The target is a DUF551 domain-containing protein from Enterobacterales.

Target sequence: MNWTSVKFKMPETTKMISWFIVNTAKGVGVTTYSPLDGFSTTVFIDNSEYHGVEVTHWIPIPPPPAE

Starting nanobody, numbered sequentially along the chain: EVQLVESGGGLVKPGGSLRLSCAASGFTSSDYYMAWFRQAPGKEREFVSAINGRGITFYADSVKGRFTISRDNAKNSLYLQMNSLRAEDTAVYYCAAGKLTPSAFEWDYWGQGTLVTVSS

Co-folded model of the target and the binder:
Amino acid sequence: MNWTSVKFKMPETTKMISWFIVNTAKGVGVTTYSPLDGFSTTVFIDNSEYHGVEVTHWIPIPPPPAE
Amino acid sequence: EVQLVESGGGLVKPGGSLRLSCAASGFTSSDYYMAWFRQAPGKEREFVSAINGRGITFYADSVKGRFTISRDNAKNSLYLQMNSLRAEDTAVYYCAAGKLTPSAFEWDYWGQGTLVTVSS
């Protein structure tokens, strides 16, 4: 529920690549983040793949529910 | 023909240092993500460190602050400076080159490895 702007901070991750919920000018979708390159500019929104898209805000994908 | 050849492995005491090298041929290494992985006996290969074409680096938590990855584009080479070595750093170290897709790193090229043994 809490959006984080890329202008204030990027995700802190221990993985080479991780998925995030993202806000873009094309809408809300998902894409990957790498500490090596930042957010991918290929964003998945609904059943479509958008290229050349800048991420403005992100939310971590929560871990699966505990059993 | 793409080749990656590691060198610089050896036997070192705990607390010691080693510098690994990886000579790349058959491609321009600056167009790729370059990385070091390691595999200890009886364990799965694990990520150590990576560097992109612009020099941005990332480290596994277990080596952060002790290891430094670097590249020399003029020599088409990748390096790993390993300081404050510990017994758990004993492994075969592999150089790799790969690309980032929107969903994953794809490590297409691998060296044959160089053995690092950290022992008293």

Nothing here has been tested at the bench: the structures and all changes in binding are computed predictions.

The first step is F105→Y in the binder's CDR3, where the phenylalanine lies against target residues M16, I17, S34 and L36. Predicted binding is much weaker, so the starting design remains the template. The variant has no reliable placement on the target. Tyrosine adds only a hydroxyl, which suggests that this largely nonpolar patch either lacks room for the group or cannot repay the cost of pulling it out of water.

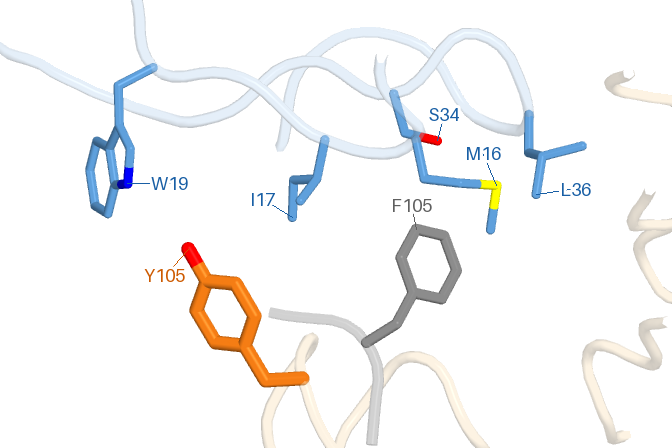
F105→Y overlaid on the template's pose, with the old side chain in gray, the new one in orange and target residues M16, I17, W19, S34 and L36 in blue. Throughout, dashed lines are the polar contacts of just the one model drawn; a bond that most other predictions lack is treated as absent in the text.

P102→Y changes a CDR3 proline that touches target T42 and F44 and hydrogen-bonds through its backbone to target T32. The modelled interaction is about as strong as before, and proline stays. The tyrosine preserves those contacts and reaches target W19, while binder S103 loses W19 and binder L100 settles against target D37. The gains and the loss may roughly cancel.

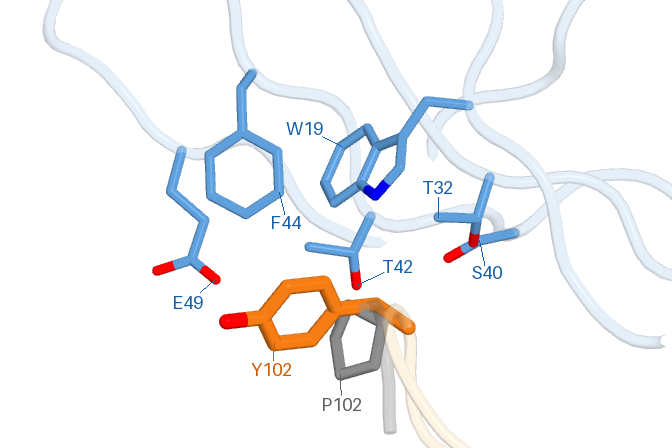
P102→Y beside target W19, T32, T42 and F44.

Next comes A104→L, at a CDR3 alanine that only grazes target I17. The modelled interaction gets far weaker, and the substitution is dropped. No dependable bound structure emerges. A lightly used position is not necessarily a roomy one, and leucine may crowd the target or disturb the loop next to binder F105.

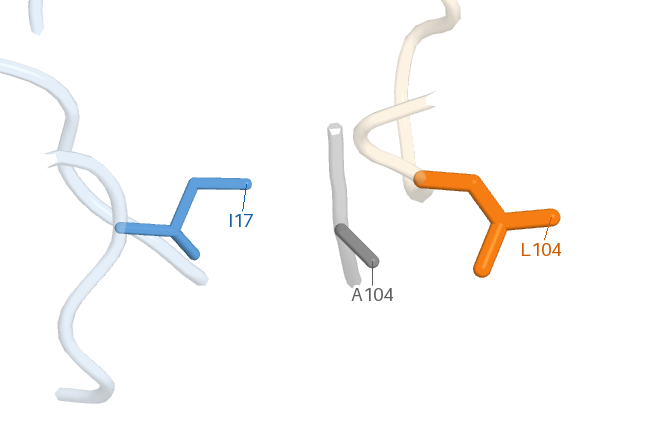
A104→L next to target I17.

In CDR2, I56→T replaces an isoleucine resting on target L36. Predicted binding hardly changes, and the template keeps I56. Threonine still touches L36, so a smaller, more polar side chain with the same branching near the backbone seems sufficient here.

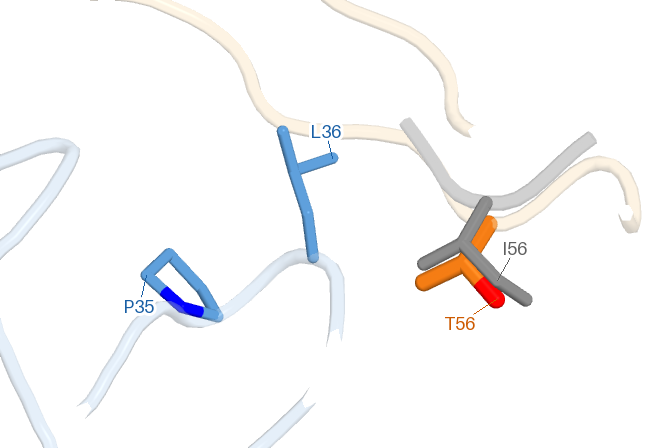
I56→T with target P35 and L36.

Y33→E alters the binder's CDR1, where the tyrosine lies against target L36 and D37 and hydrogen-bonds to D37. The result is weaker predicted binding, so tyrosine is retained. The variant's position on the target is uncertain. Glutamate probably suffers both from lacking the ring and from bringing a negative charge toward an aspartate.

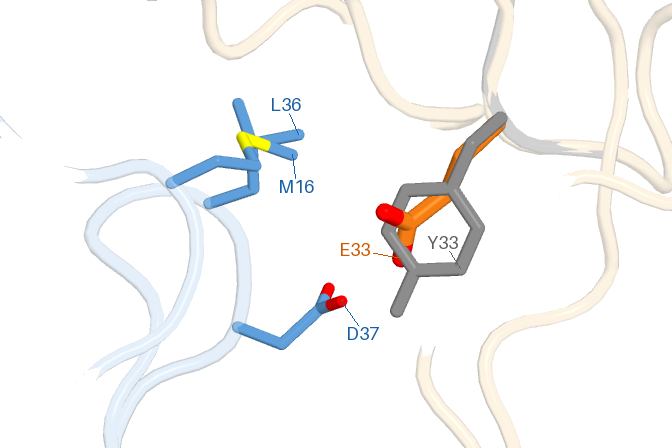
Y33→E near target M16, L36 and D37.

The following step pairs two substitutions, N52→F/F105→M. In CDR2, N52 hydrogen-bonds to the backbone of target L36, while F105 covers target M16, I17, S34 and L36. Together they make the modelled interaction much weaker, and neither is kept. There is no trustworthy complex to inspect. Phenylalanine cannot supply the asparagine's hydrogen bond, and flexible methionine lacks a flat aromatic face, so either change or both could be responsible.

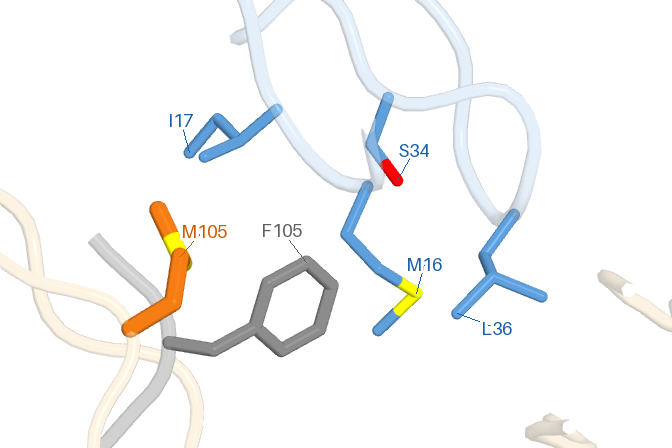
F105→M overlaid on the template's pose, among target M16, I17, S34 and L36.

Y33→R puts a positive charge in place of the binder tyrosine that contacts target L36 and hydrogen-bonds to D37. Predicted binding weakens, leaving the template as it is. Arginine could in principle pair with D37, but no convincing bound arrangement appears. Since both charges fare poorly here, the likely requirement is tyrosine's combination of a ring and a well-placed hydroxyl.

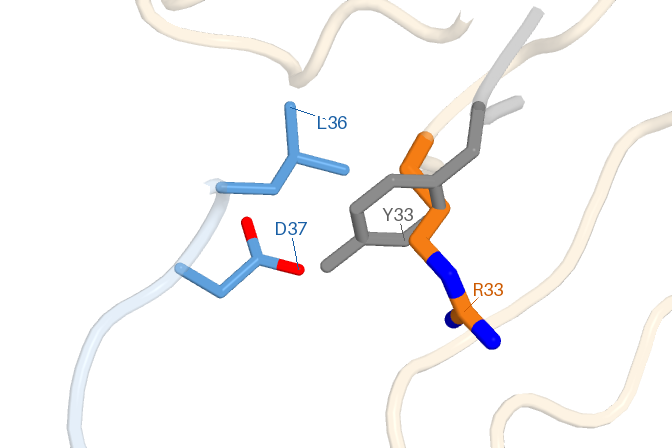
Y33→R alongside target L36 and D37.

With L100→M, the change falls on a CDR3 leucine that just brushes target I17, S34 and D37. The strength of the modelled interaction holds level, and leucine remains. Methionine makes fuller contact with I17 and S34, but exchanging one nonpolar side chain for another apparently adds little at this partly polar site.

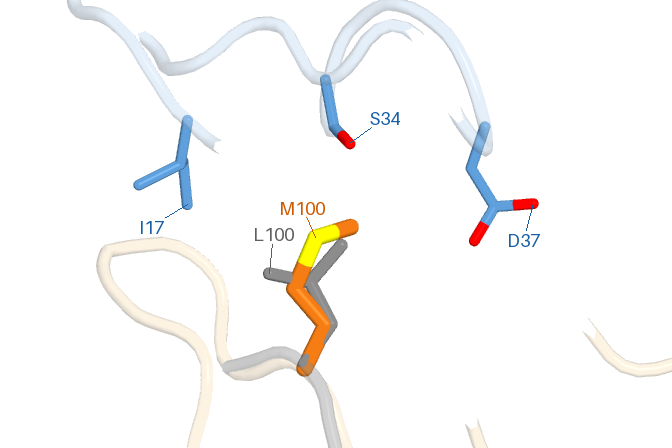
L100→M with target I17, S34 and D37.

F58→L replaces a CDR2 phenylalanine spread across target T14, K15, M16, P35 and L36. Predicted binding is stronger, and this variant becomes the template. Leucine touches only T14 and P35, but other contacts shift: binder Y33 now reaches target M16 and S34 and hydrogen-bonds to S34, while binder F105 lets go of S34 and L36. The smaller side chain may allow the two surfaces to settle together more comfortably, even though it touches less itself.

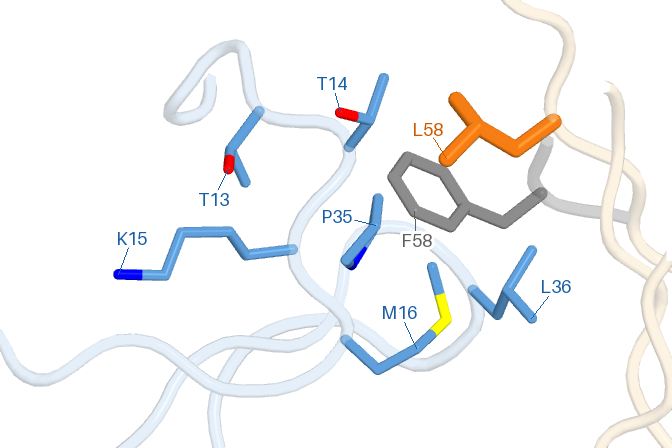
F58→L against target T14, K15, M16, P35 and L36.

On this template, I56→V trims a carbon from the CDR2 side chain that meets target L36. There is no appreciable change in predicted binding, and isoleucine stays. Valine maintains the contact, as threonine does, which suggests that the position is undemanding among these branched residues.

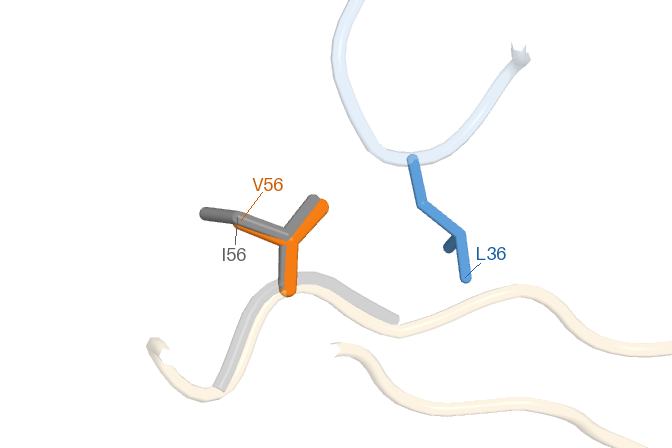
I56→V beside target L36.

Y33→K/F105→Y changes CDR1 and CDR3 together. Binder Y33 now contacts target M16, S34, L36 and D37, with hydrogen bonds to S34 and D37, and F105 sits on target M16 and I17. The modelled interaction becomes far weaker, and the pair is set aside. The variant cannot be placed with any certainty. The effects are not separated here, though charge at position 33 and tyrosine at 105 are each unfavorable in the starting design.

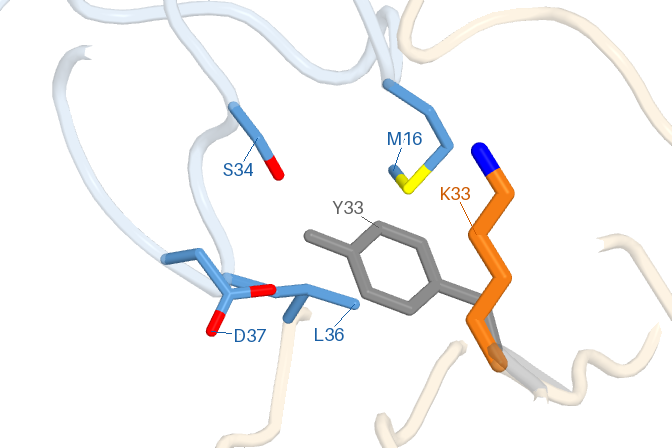
Y33→K overlaid on the template's pose, near target M16, S34, L36 and D37.

In L58→R/L100→H, two binder leucines become polar. L58 in CDR2 touches target T14 and P35, and L100 in CDR3 rests on target I17. Predicted binding is much weaker, so both leucines stay. Without a credible bound structure, the contacts offer no explanation. A long, charged arginine may fit poorly against T14 and P35, but the histidine could be just as costly.

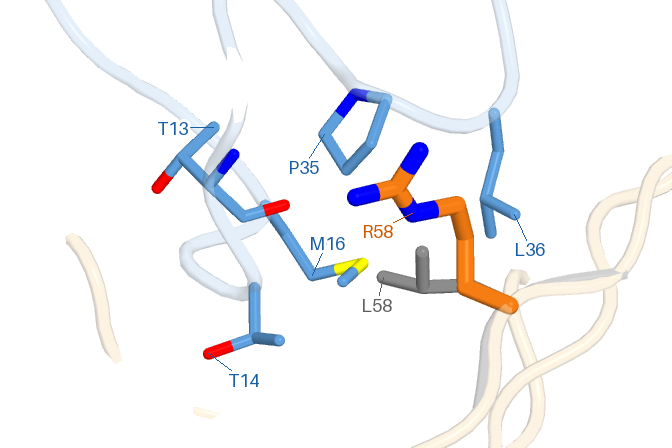
L58→R overlaid on the template's pose, with target T14, M16, P35 and L36.

F105→Y is now made alone in the L58 template, where the phenylalanine's contacts are target M16 and I17. Once more the modelled interaction gets far weaker, and phenylalanine is kept. No well-defined complex results. The same penalty in two backgrounds supports the inference that this site does not accommodate the hydroxyl.

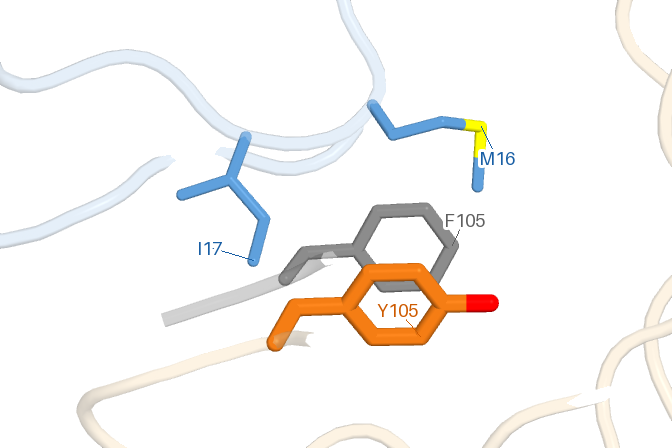
F105→Y next to target M16 and I17.

P102→G removes the CDR3 proline ring, which touches target T42 while its backbone hydrogen-bonds to target T32. Predicted binding stays about the same, and the template is unchanged. Glycine loses those contacts and merely skims target I17. The contacts do not explain why this costs so little, but they are evidently dispensable in the prediction.

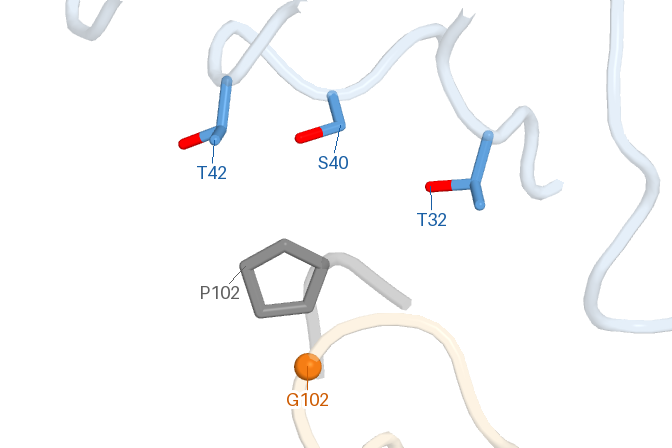
P102→G near target T32, S40 and T42.

One residue along, S103→T adds a methyl group to a serine lying against target W19. The modelled interaction gets stronger, and T103 joins L58 in the template. Threonine keeps W19 and also reaches target F44. The added methyl probably fills a small space beside these aromatic side chains, burying more nonpolar surface without giving up the hydroxyl.

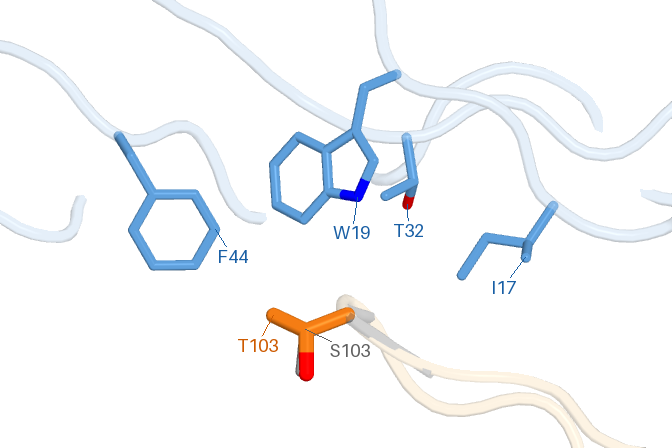
S103→T among target I17, W19, T32 and F44.

P102→T revisits the neighboring proline, which still contacts target T42 and makes its backbone hydrogen bond to T32. Little happens to predicted binding, so proline carries on. Threonine retains both interactions and adds target F44. With tyrosine, glycine and threonine all comparable to proline, side-chain identity seems to matter little here.

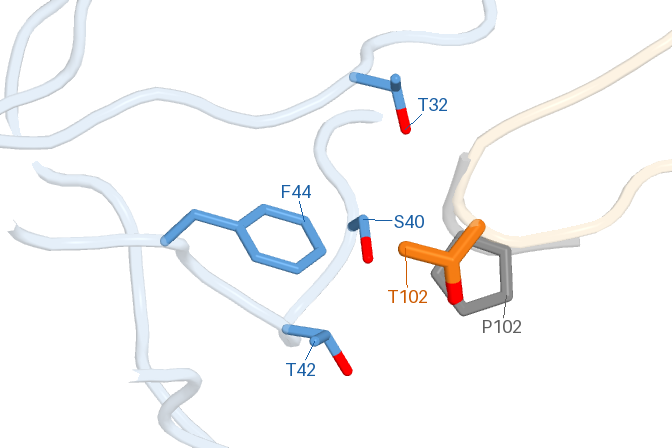
P102→T with target T32, S40, T42 and F44.

S29→F/L100→R combines a change at a CDR1 serine that has no consistent contact with the target and one at the CDR3 leucine resting on target I17. Predicted binding is stronger, and both substitutions enter the template. F29 finds no lasting partner on the target. R100 keeps I17, lies against target D37 and forms a salt bridge with it, and hydrogen-bonds to both the backbone and side chain of target T32. Elsewhere, binder F47 and L58 gain target M16 and binder A50 gains L36, while binder Y33 gives up M16 and S34, including the hydrogen bond to S34.

Arginine is the plausible contributor, since its hydrocarbon stem can stand in for leucine while its charged tip reaches polar partners. Neither substitution is tested alone, however, so the gain belongs to the pair.

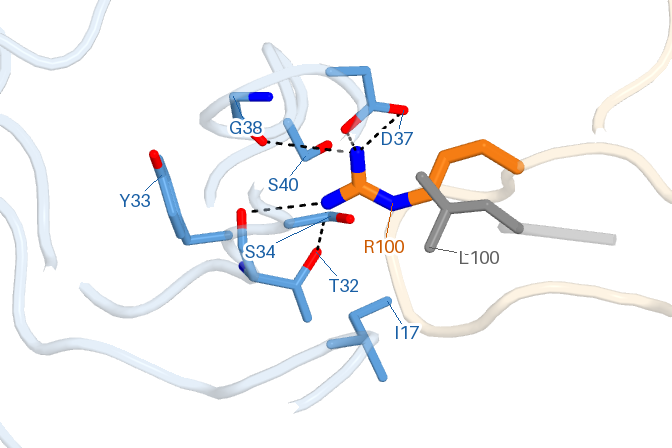
L100→R beside target I17, T32, S34 and D37.

L58→I moves the branch point of the CDR2 leucine, which now touches target T14, M16, P35 and L36. The modelled interaction is essentially as strong as before, and leucine stays. Isoleucine holds T14, P35 and L36 but misses M16, suggesting that either aliphatic shape can serve.

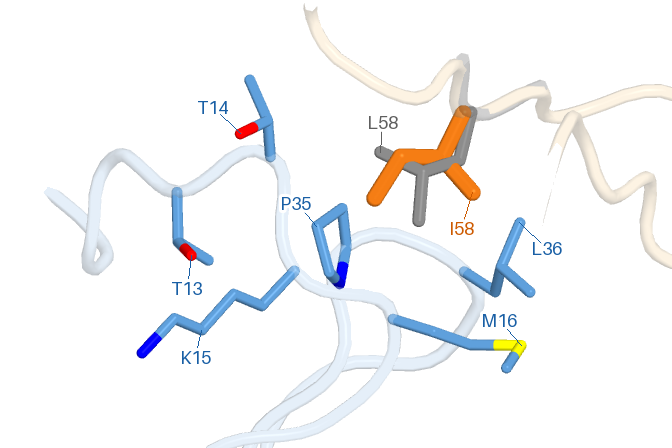
L58→I against target T14, M16, P35 and L36.

The best design of the series carries S29→F/F58→L/L100→R/S103→T. Its predicted binding is much stronger than that of the starting design, and its interface is modelled with confidence.

Its sequence is: EVQLVESGGGLVKPGGSLRLSCAASGFTFSDYYMAWFRQAPGKEREFVSAINGRGITLYADSVKGRFTISRDNAKNSLYLQMNSLRAEDTAVYYCAAGKRTPTAFEWDYWGQGTLVTVSS

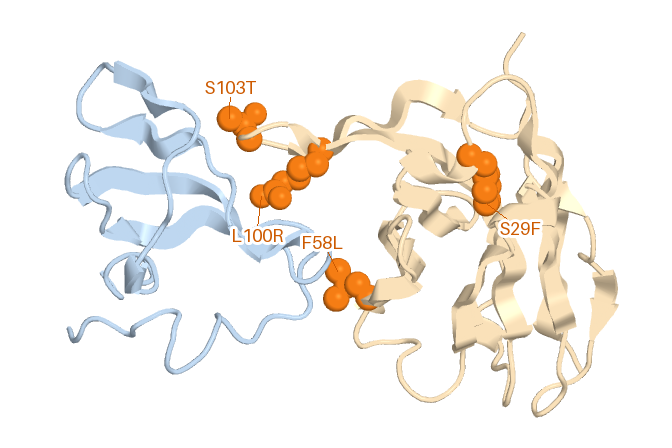
The whole final complex, with the target in pale blue, the binder in pale orange and the side chains that differ from the start as orange spheres.

The predictions favor a binder that covers the target's nonpolar M16, I17 and L36 while satisfying the polar groups nearby. Binder F105 lies across all of these residues, with F37, F47 and W107 adding cover on M16 and A50 on L36. Position 105 does best as phenylalanine, whereas position 58 prefers a medium aliphatic residue, leucine or isoleucine, to the larger ring. At 103, threonine suits target W19 and F44 better than serine does.

For the polar contacts, the favored design keeps tyrosine at 33 to hydrogen-bond to target D37, and asparagine at 52 to meet the backbone of target L36. Arginine at 100 engages target D37 and T32, though its predicted benefit is seen only together with F29. Positions 56 and 102 accept every replacement tried, without a clear gain.

The changes to avoid, by these predictions, are a hydroxyl on the ring at 105, leucine's bulk at 104 and a charge of either sign at 33, along with the pairs N52→F/F105→M and L58→R/L100→H. A positive residue near target D37 appears to be useful only where the geometry suits it, and additional contacts alone do not guarantee stronger predicted binding.